# Mutations in a nanobody directed at a bacterial lumazine-binding protein

This site on a bacterial lumazine-binding protein posed a problem of mixed chemistry. Hydrophobic side chains lay among lysines, arginines and polar loops, so a binder had to cover nonpolar surface while accommodating nearby charges and hydrogen-bonding groups.

Target sequence: MTNDTLDIQRIRQTVQLYFDGMYRSDVEKLKKAFHPSAALMGYFSGNLTRLPLEKWLEMVAARPSPAKNGEEYNMSLVSMDLTETVAVVKVRDYYLGLWFTDYLSLLKIEDTWRIVNKIFHHEPKVKAL

Starting nanobody sequence: QVQLVESGGGLVQAGGSLRLSCAASGFTNIPAIFWWYRQAPGKEREWVAAIITNDGYTWYADSVKGRFTISRDNAKNTVYLQMNSLKPEDTAVYYCNVYLFLRGGDVDMYWGQGTQVTVSA

In silico complex, binder last:
């Protein structure tokens, strides 16, 4: 197995921890997916939002999960760009009634890949007409 | 300080209606997302309805779609939950929650103390 192939598999594992952590509000999986110094930034209806990881995890823990609220699982990796020890991953996820597009920045740290930054965009759920 | 006070809970027969209010104080003209949550005895808290105050977008959990309507009166800094066609499974303590979008991107979160809704068969 080449180093790139192993790195791709490990990045996908970290992204899966992120998806499972989001879908089930599993803070322990999210802590495994993210670097402790990570931050999340994006716009909620034009309102800049900046959350250090610790604050975001508190907010996730304070809410019921998508799974508990009966949402279908809709989270997928769209693209990955990998160079040596750095990567950017684009994902789409449905979370508590909203569609998000996330760009995740990852670093390789001691044979694991950790998300060090998330920037996001959300849209209203598009109704089929 | 920021406070959220829920009111309008009570006892109602199945098929009836109630209107909950969440009166917010301690801030004005700050963009926000208001959430209604509920927690039945012995169950975990669940999300019910949400509204983004600056653009008016609303969305609902599947269990209440078509029966519950969230709305706002920004002048009164108050959010409402109109609950129609109530069922015994809607029995719960209903909580208001707010995310405030502060200057610089910070987000503060506050909870109300809850109001009891009891739906008898």
């Amino acid at each position: 197995m080449t180093n790139d192939t192993l790195d791709i598999q490990r990045i996908r594992q970290t992204v899966q921890l992120y998806f499972d952590g989001m879908y089930r509000s599993d803070v322990e999986k999210l802590k495994k997916a993210f670097h402790p110094s990570a931050a999340l930034m994006g716009y909620f209806s034009g309102n800049l939002t900046r959350l250090p990881l610790e604050k975001w995890l508190e907010m996730v823990a304070a809410r019921p999960s998508p799974a508990k609220n009966g949402e279908e699982y809709n989270m997928s990796l769209v693209s990955m760009d990998l160079t040596e020890t750095v990567a950017v991953v684009k994902v789409r996820d449905y979370y508590l009634g909203l569609w998000f597009t996330d760009y995740l920045s990852l670093l390789k740290i001691e044979d694991t890949w950790r998300i060090v930054n998330k920037i996001f965009h959300h849209e209203p759920k598009v109704k089929a007409l | 300080q920021v406070q959220l006070v829920e009111s309008g809970g009570g006892l109602v027969q199945a098929g009836g209606s109630l209107r909950l209010s969440c009166a917010a104080s301690g801030f004005t003209n700050i963009p926000a997302i208001f959430w209604w949550y509920r927690q039945a005895p012995g169950k975990e808290r669940e999300w019910v309805a949400a509204i983004i105050t600056n653009d008016g977008y609303t969305w609902y959990a599947d269990s209440v779609k078509g029966r519950f309507t969230i709305s706002r009166d920004n002048a009164k800094n108050t959010v409402y939950l109109q609950m129609n066609s109530l069922k015994p499974e809607d029995t719960a303590v209903y909580y208001c929650n707010v995310y405030l979008f502060l200057r610089g991107g910070d987000v503060d979160m506050y909870w109300g103390q809850g109001t009891q809704v009891t739906v008898s068969a």

All structures and binding effects described here were predicted by computation, not measured. Residues were numbered sequentially along each chain. Each design was made from, and compared with, the best one so far, called the parent sequence.

## Phe101 to Tyr and Gly105 to Tyr

Tyrosines replaced two CDR3 residues: Phe101, which lay against target Phe44 and Asn47, and Gly105, which shared a backbone hydrogen bond with target Arg50. Compared with the parent sequence, predicted binding was worse. No reliable complex emerged, and neither mutation could be singled out.

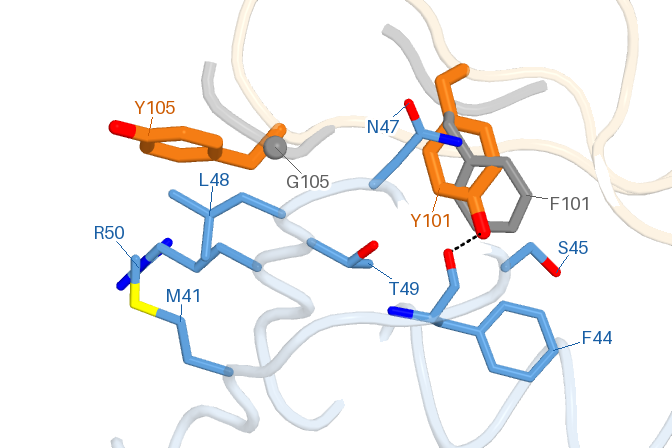
Phe101 to Tyr and Gly105 to Tyr near target Phe44, Asn47 and Arg50, with old side chains gray, new ones orange and target residues blue. Each close-up shows one of several predicted models, with close polar atoms joined by dashes; the text follows the consensus of the predictions, so the two can differ.

## Ile52 to Leu and Tyr99 to Asp

CDR2 Ile52, touching target Ser45, became leucine. CDR3 Tyr99, which contacted target Met59 and hydrogen-bonded to Arg63, became aspartate. The modelled effect was a reduction in binding, and the nanobody's placement was uncertain. A carboxylate beside methionine may have been costly, although leucine could also have contributed.

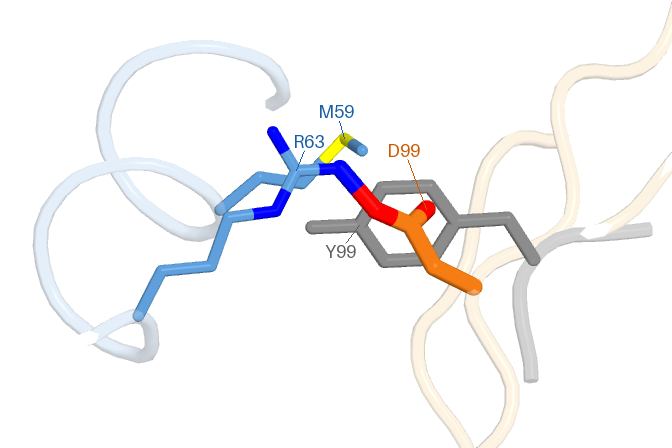
Tyr99 to Asp beside target Met59 and Arg63.

## Tyr57 to Phe and Val107 to Lys

CDR2 Tyr57, which touched target Pro124 and hydrogen-bonded to the Lys125 backbone, became phenylalanine. CDR3 Val107, against target Thr49 and Leu51, became lysine. The prediction was a large loss of binding, without a dependable structure. The new charge possibly clashed with target Leu51 and nearby Lys55, but the mutations were not separated here.

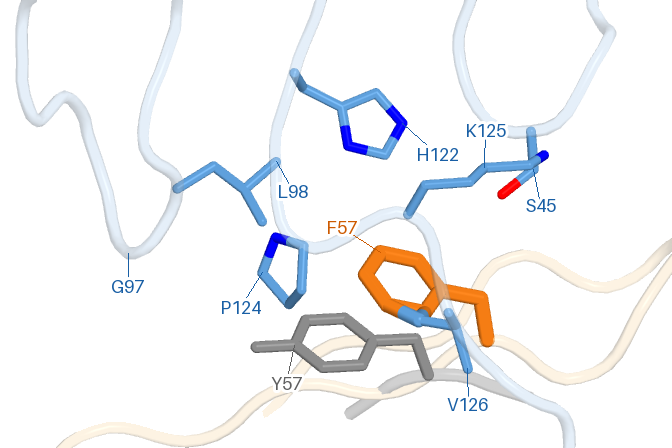
Tyr57 to Phe near target Leu98, Pro124 and Lys125.

## Gly105 to Ser

Serine alone replaced CDR3 Gly105, the backbone partner of target Arg50. Engagement was expected to be severely impaired, and no binding orientation was established. The loop may have needed glycine's small size or conformational freedom. The starting nanobody remained the parent sequence.

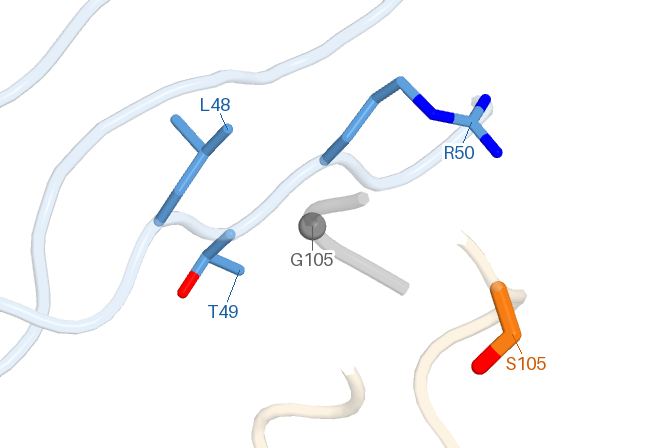
Gly105 to Ser, superimposed on the parent pose, beside target Leu48, Thr49 and Arg50.

## Tyr57 to Phe

This single mutation removed the hydroxyl from binder Tyr57, which had hydrogen-bonded to the target Lys125 backbone. Against the parent sequence, computed binding was better, and the mutation was kept. Phe57 contacted target Leu98, Pro124 and Val126, suggesting that a nonpolar ring in this patch was worth more than the hydrogen bond. This also implicated Lys107 in the earlier paired loss.

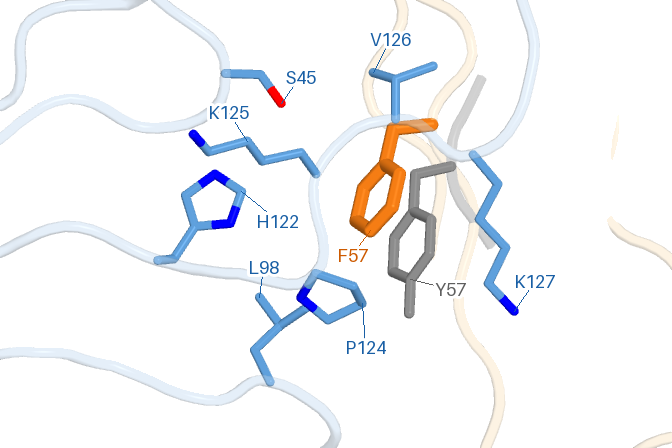
Tyr57 to Phe among target Leu98, His122, Pro124 and Val126.

## Tyr99 to Lys

Lysine replaced CDR3 Tyr99, which had rested against target Met59 and Arg63. The predicted effect was a large reduction in binding. No trustworthy contacts could be assigned, but repulsion from the arginine and burial of charge against the methionine were plausible causes.

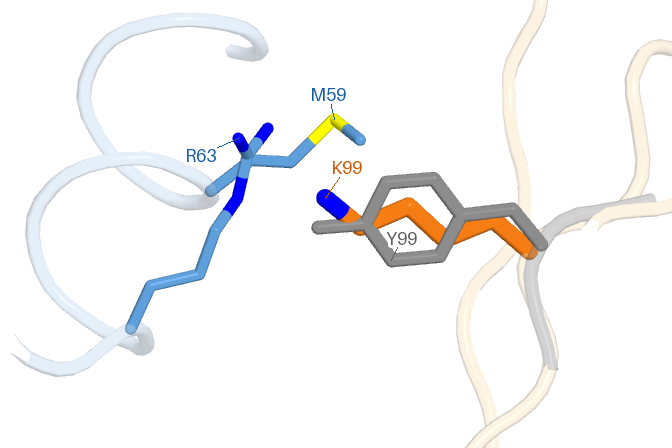
Tyr99 to Lys, superimposed on the parent pose, near target Met59 and Arg63.

## Thr58 to Ser, Gly104 to Val and Val107 to Met

CDR2 Thr58, without a stable target contact, became serine. In CDR3, Gly104, grazing target Leu48 and Arg50, became valine, and Val107, against target Thr49 and Leu51, became methionine. The prediction was a gain in binding, and all three mutations were carried forward.

Contacts at these positions were essentially unchanged. Elsewhere, framework Trp47 gained a hydrogen bond to target Glu71, and binder Phe57 reached target His122. A subtle shift of the interface may have helped, though no single mutation could be credited.

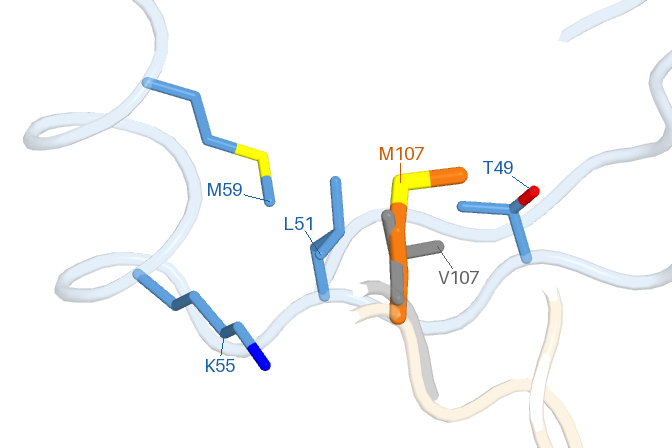
Val107 to Met beside target Thr49, Leu51 and Lys55.

## Ile52 to Leu, Asp55 to Ala and Gly56 to Ala

In CDR2, leucine replaced Ile52, which now touched target Phe44 and Ser45. Alanines replaced Asp55, hydrogen-bonded to target Ser45, and Gly56, which had no regular partner. Engagement was expected to be greatly impaired, and the complex could not be modelled reliably. Loss of the hydrogen bond or a reshaped loop may have been responsible.

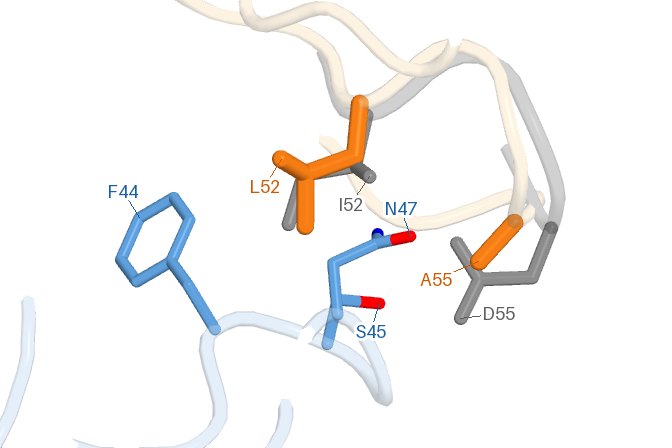
Ile52 to Leu and Asp55 to Ala near target Phe44, Ser45 and Asn47.

## Phe57 to Met

Methionine replaced binder Phe57, whose ring lay against target Leu98 and His122. Relative to the parent sequence, predicted binding was far worse. Met57 touched target His122 and Pro124 but not Leu98, and binder Trp47 lost its bond to target Glu71. Hydrophobicity alone seemed insufficient, with a flat, rigid ring fitting better than a flexible chain.

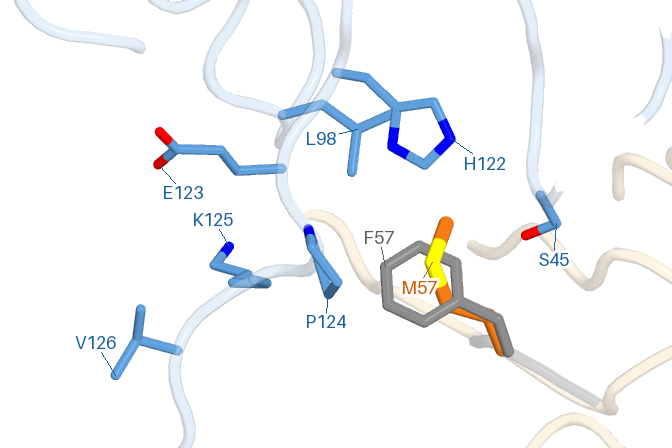
Phe57 to Met among target Leu98, His122 and Pro124.

## Tyr99 to Phe, Phe101 to Tyr and Gly105 to Lys

In CDR3, Tyr99 lost its hydroxyl beside target Arg63, Phe101 gained one beside target Phe44, and Gly105, paired with target Arg50, became lysine. The computed effect was a large reduction in binding, with no well-defined complex. Given the serine result, replacing Gly105 might alone have sufficed.

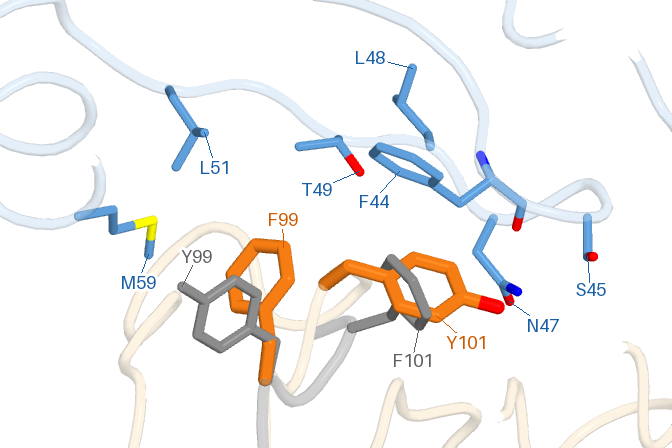
Tyr99 to Phe and Phe101 to Tyr, superimposed on the parent pose, near target Phe44, Asn47 and Met59.

## Tyr99 to Val and Met107 to Val

Binder Tyr99, contacting target Met59 and Arg63, became valine, while Met107, against target Thr49 and Leu51, reverted to valine. The prediction was a gain in binding, and this design became the parent sequence.

Val99 still touched target Met59 but no longer Arg63. Val107 retained target Leu51 and its backbone hydrogen bond to target Lys55. The arginine contact thus appeared dispensable, although the contacts did not explain the improvement.

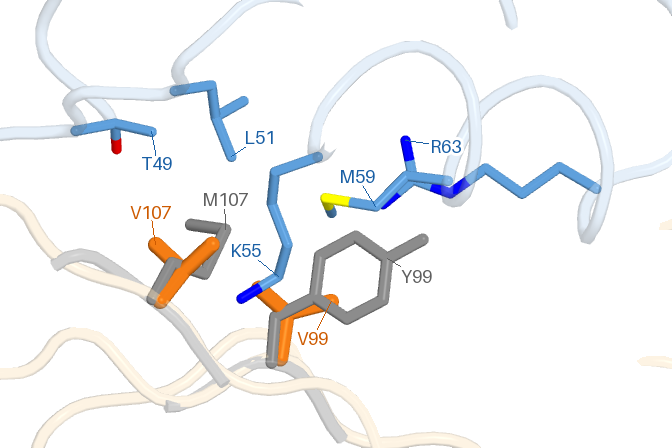
Tyr99 to Val and Met107 to Val near target Leu51, Lys55, Met59 and Arg63.

## Asn54 to Gly, Asp106 to Tyr and Val107 to Thr

CDR2 Asn54, hydrogen-bonded to target Ser45 and Asn47, became glycine. In CDR3, Asp106, salt-bridged to target Arg50, became tyrosine, and Val107, against target Leu51, became threonine. Engagement was expected to be severely impaired.

Gly54 made no lasting contact, Tyr106 only brushed target Arg50, and Thr107 exchanged target Leu51 and Lys55 for Thr49. Binder Ile52 and Phe57 also lost packing. These losses probably acted together.

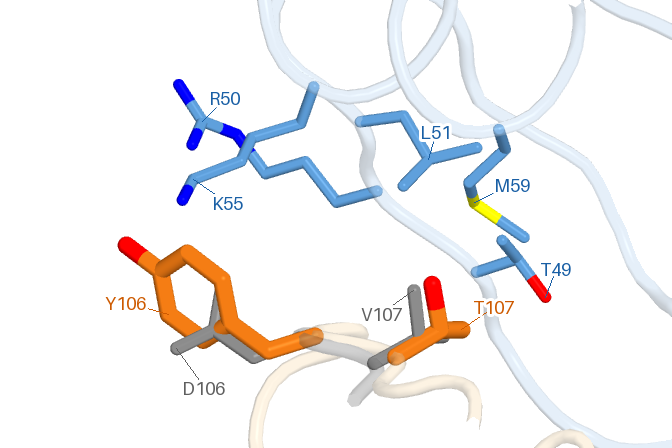
Asp106 to Tyr and Val107 to Thr beside target Thr49, Arg50 and Leu51.

## Pro31 to Asn, Val104 to Gln and Gly105 to Thr

CDR1 Pro31, against target Asn47, became asparagine. In CDR3, Val104, grazing target Leu48 and Arg50, became glutamine, and Gly105, bonded to that arginine, became threonine. Compared with the parent sequence, modelled binding was far worse.

Asn31 hydrogen-bonded to target Asn47, Gln104 had no stable partner, and Thr105 kept the backbone bond while adding packing. However, CDR2 lost interactions with target Phe44, Ser45 and Asn47, suggesting that the local gains came at that loop's expense.

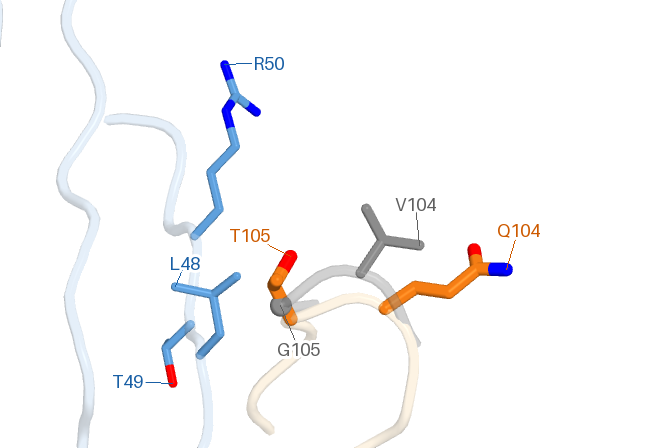
Val104 to Gln and Gly105 to Thr along target Leu48, Thr49 and Arg50.

## Met109 to Asn

Asparagine replaced CDR3 Met109, which had rested on target Met59. The predicted effect was a reduction in binding. Asn109 made no persistent contact, and binder Val99 also parted from the methionine. The shorter, polar side chain probably broke up a small hydrophobic cluster.

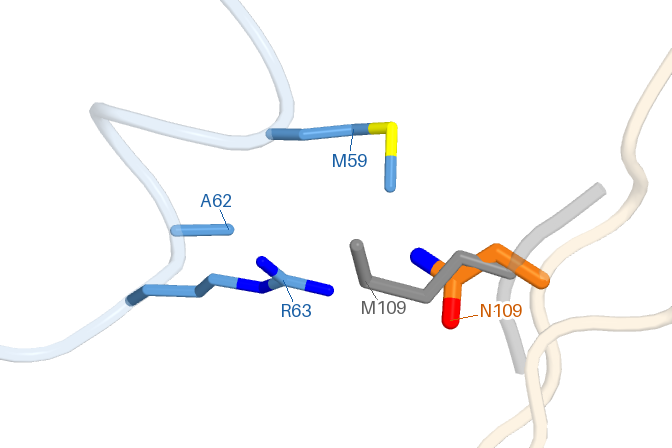
Met109 to Asn near target Met59, Ala62 and Arg63.

## Gly56 to Pro and Asp106 to Gly

CDR2 Gly56, lacking a stable contact, became proline, and CDR3 Asp106, salt-bridged to target Arg50, became glycine. The prediction was a large loss of binding. The salt bridge disappeared, as did CDR2 interactions with target Phe44, Ser45 and Asn47. New contacts with target Val126, Lys127 and Leu129 did not compensate. Either the missing charge or a proline-constrained loop could have been responsible.

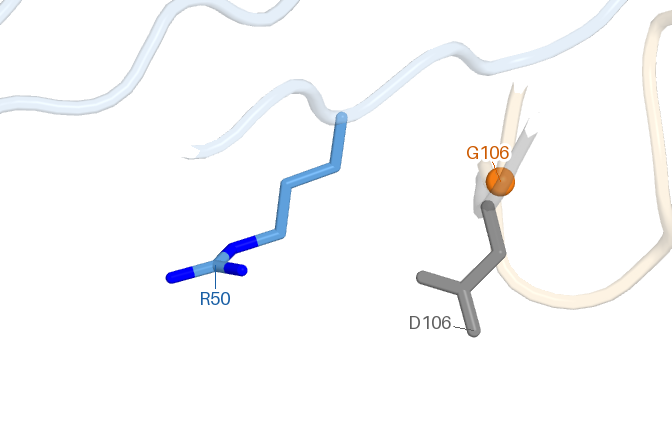
Asp106 to Gly beside target Arg50.

## The best design and the preferences of the site

The best design arose from Tyr99 to Val with Met107 to Val, and was predicted to bind far better than the start. Its net mutations were Tyr57 to Phe, Thr58 to Ser, Tyr99 to Val and Gly104 to Val.

Final sequence: QVQLVESGGGLVQAGGSLRLSCAASGFTNIPAIFWWYRQAPGKEREWVAAIITNDGFSWYADSVKGRFTISRDNAKNTVYLQMNSLKPEDTAVYYCNVVLFLRVGDVDMYWGQGTQVTVSA

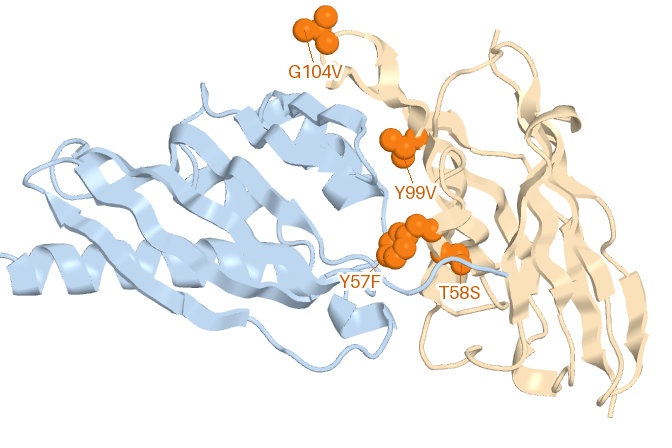
The final complex, with the target pale blue, the binder pale orange and side chains differing from the start as orange spheres.

The predictions favored nonpolar side chains on the target's hydrophobic patches: binder Phe57 against Leu98, His122 and Pro124, binder Val99 and Met109 against Met59, and valine or methionine at binder position 107 against Leu51. Binder Ile52 and Phe101 covered target Phe44, but were mutated only in combinations. Binder Trp47 and Trp59, never varied, covered target Leu96 to Leu98.

Around these patches, favored designs retained hydrogen bonds from binder Asn54 and Asp55, and backbone pairing through binder Gly105. Acidic binder residues Glu44, Asp106 and Asp108 met target Lys68, Arg50 and Lys55, respectively.

The predictions argued against charge at binder position 99, methionine at 57, a short polar residue at 109 and replacement of Gly105. Less directly, combined mutations argued against lysine or threonine at 107 and against removing the Asp106 salt bridge or the hydrogen bonds of Asn54 and Asp55.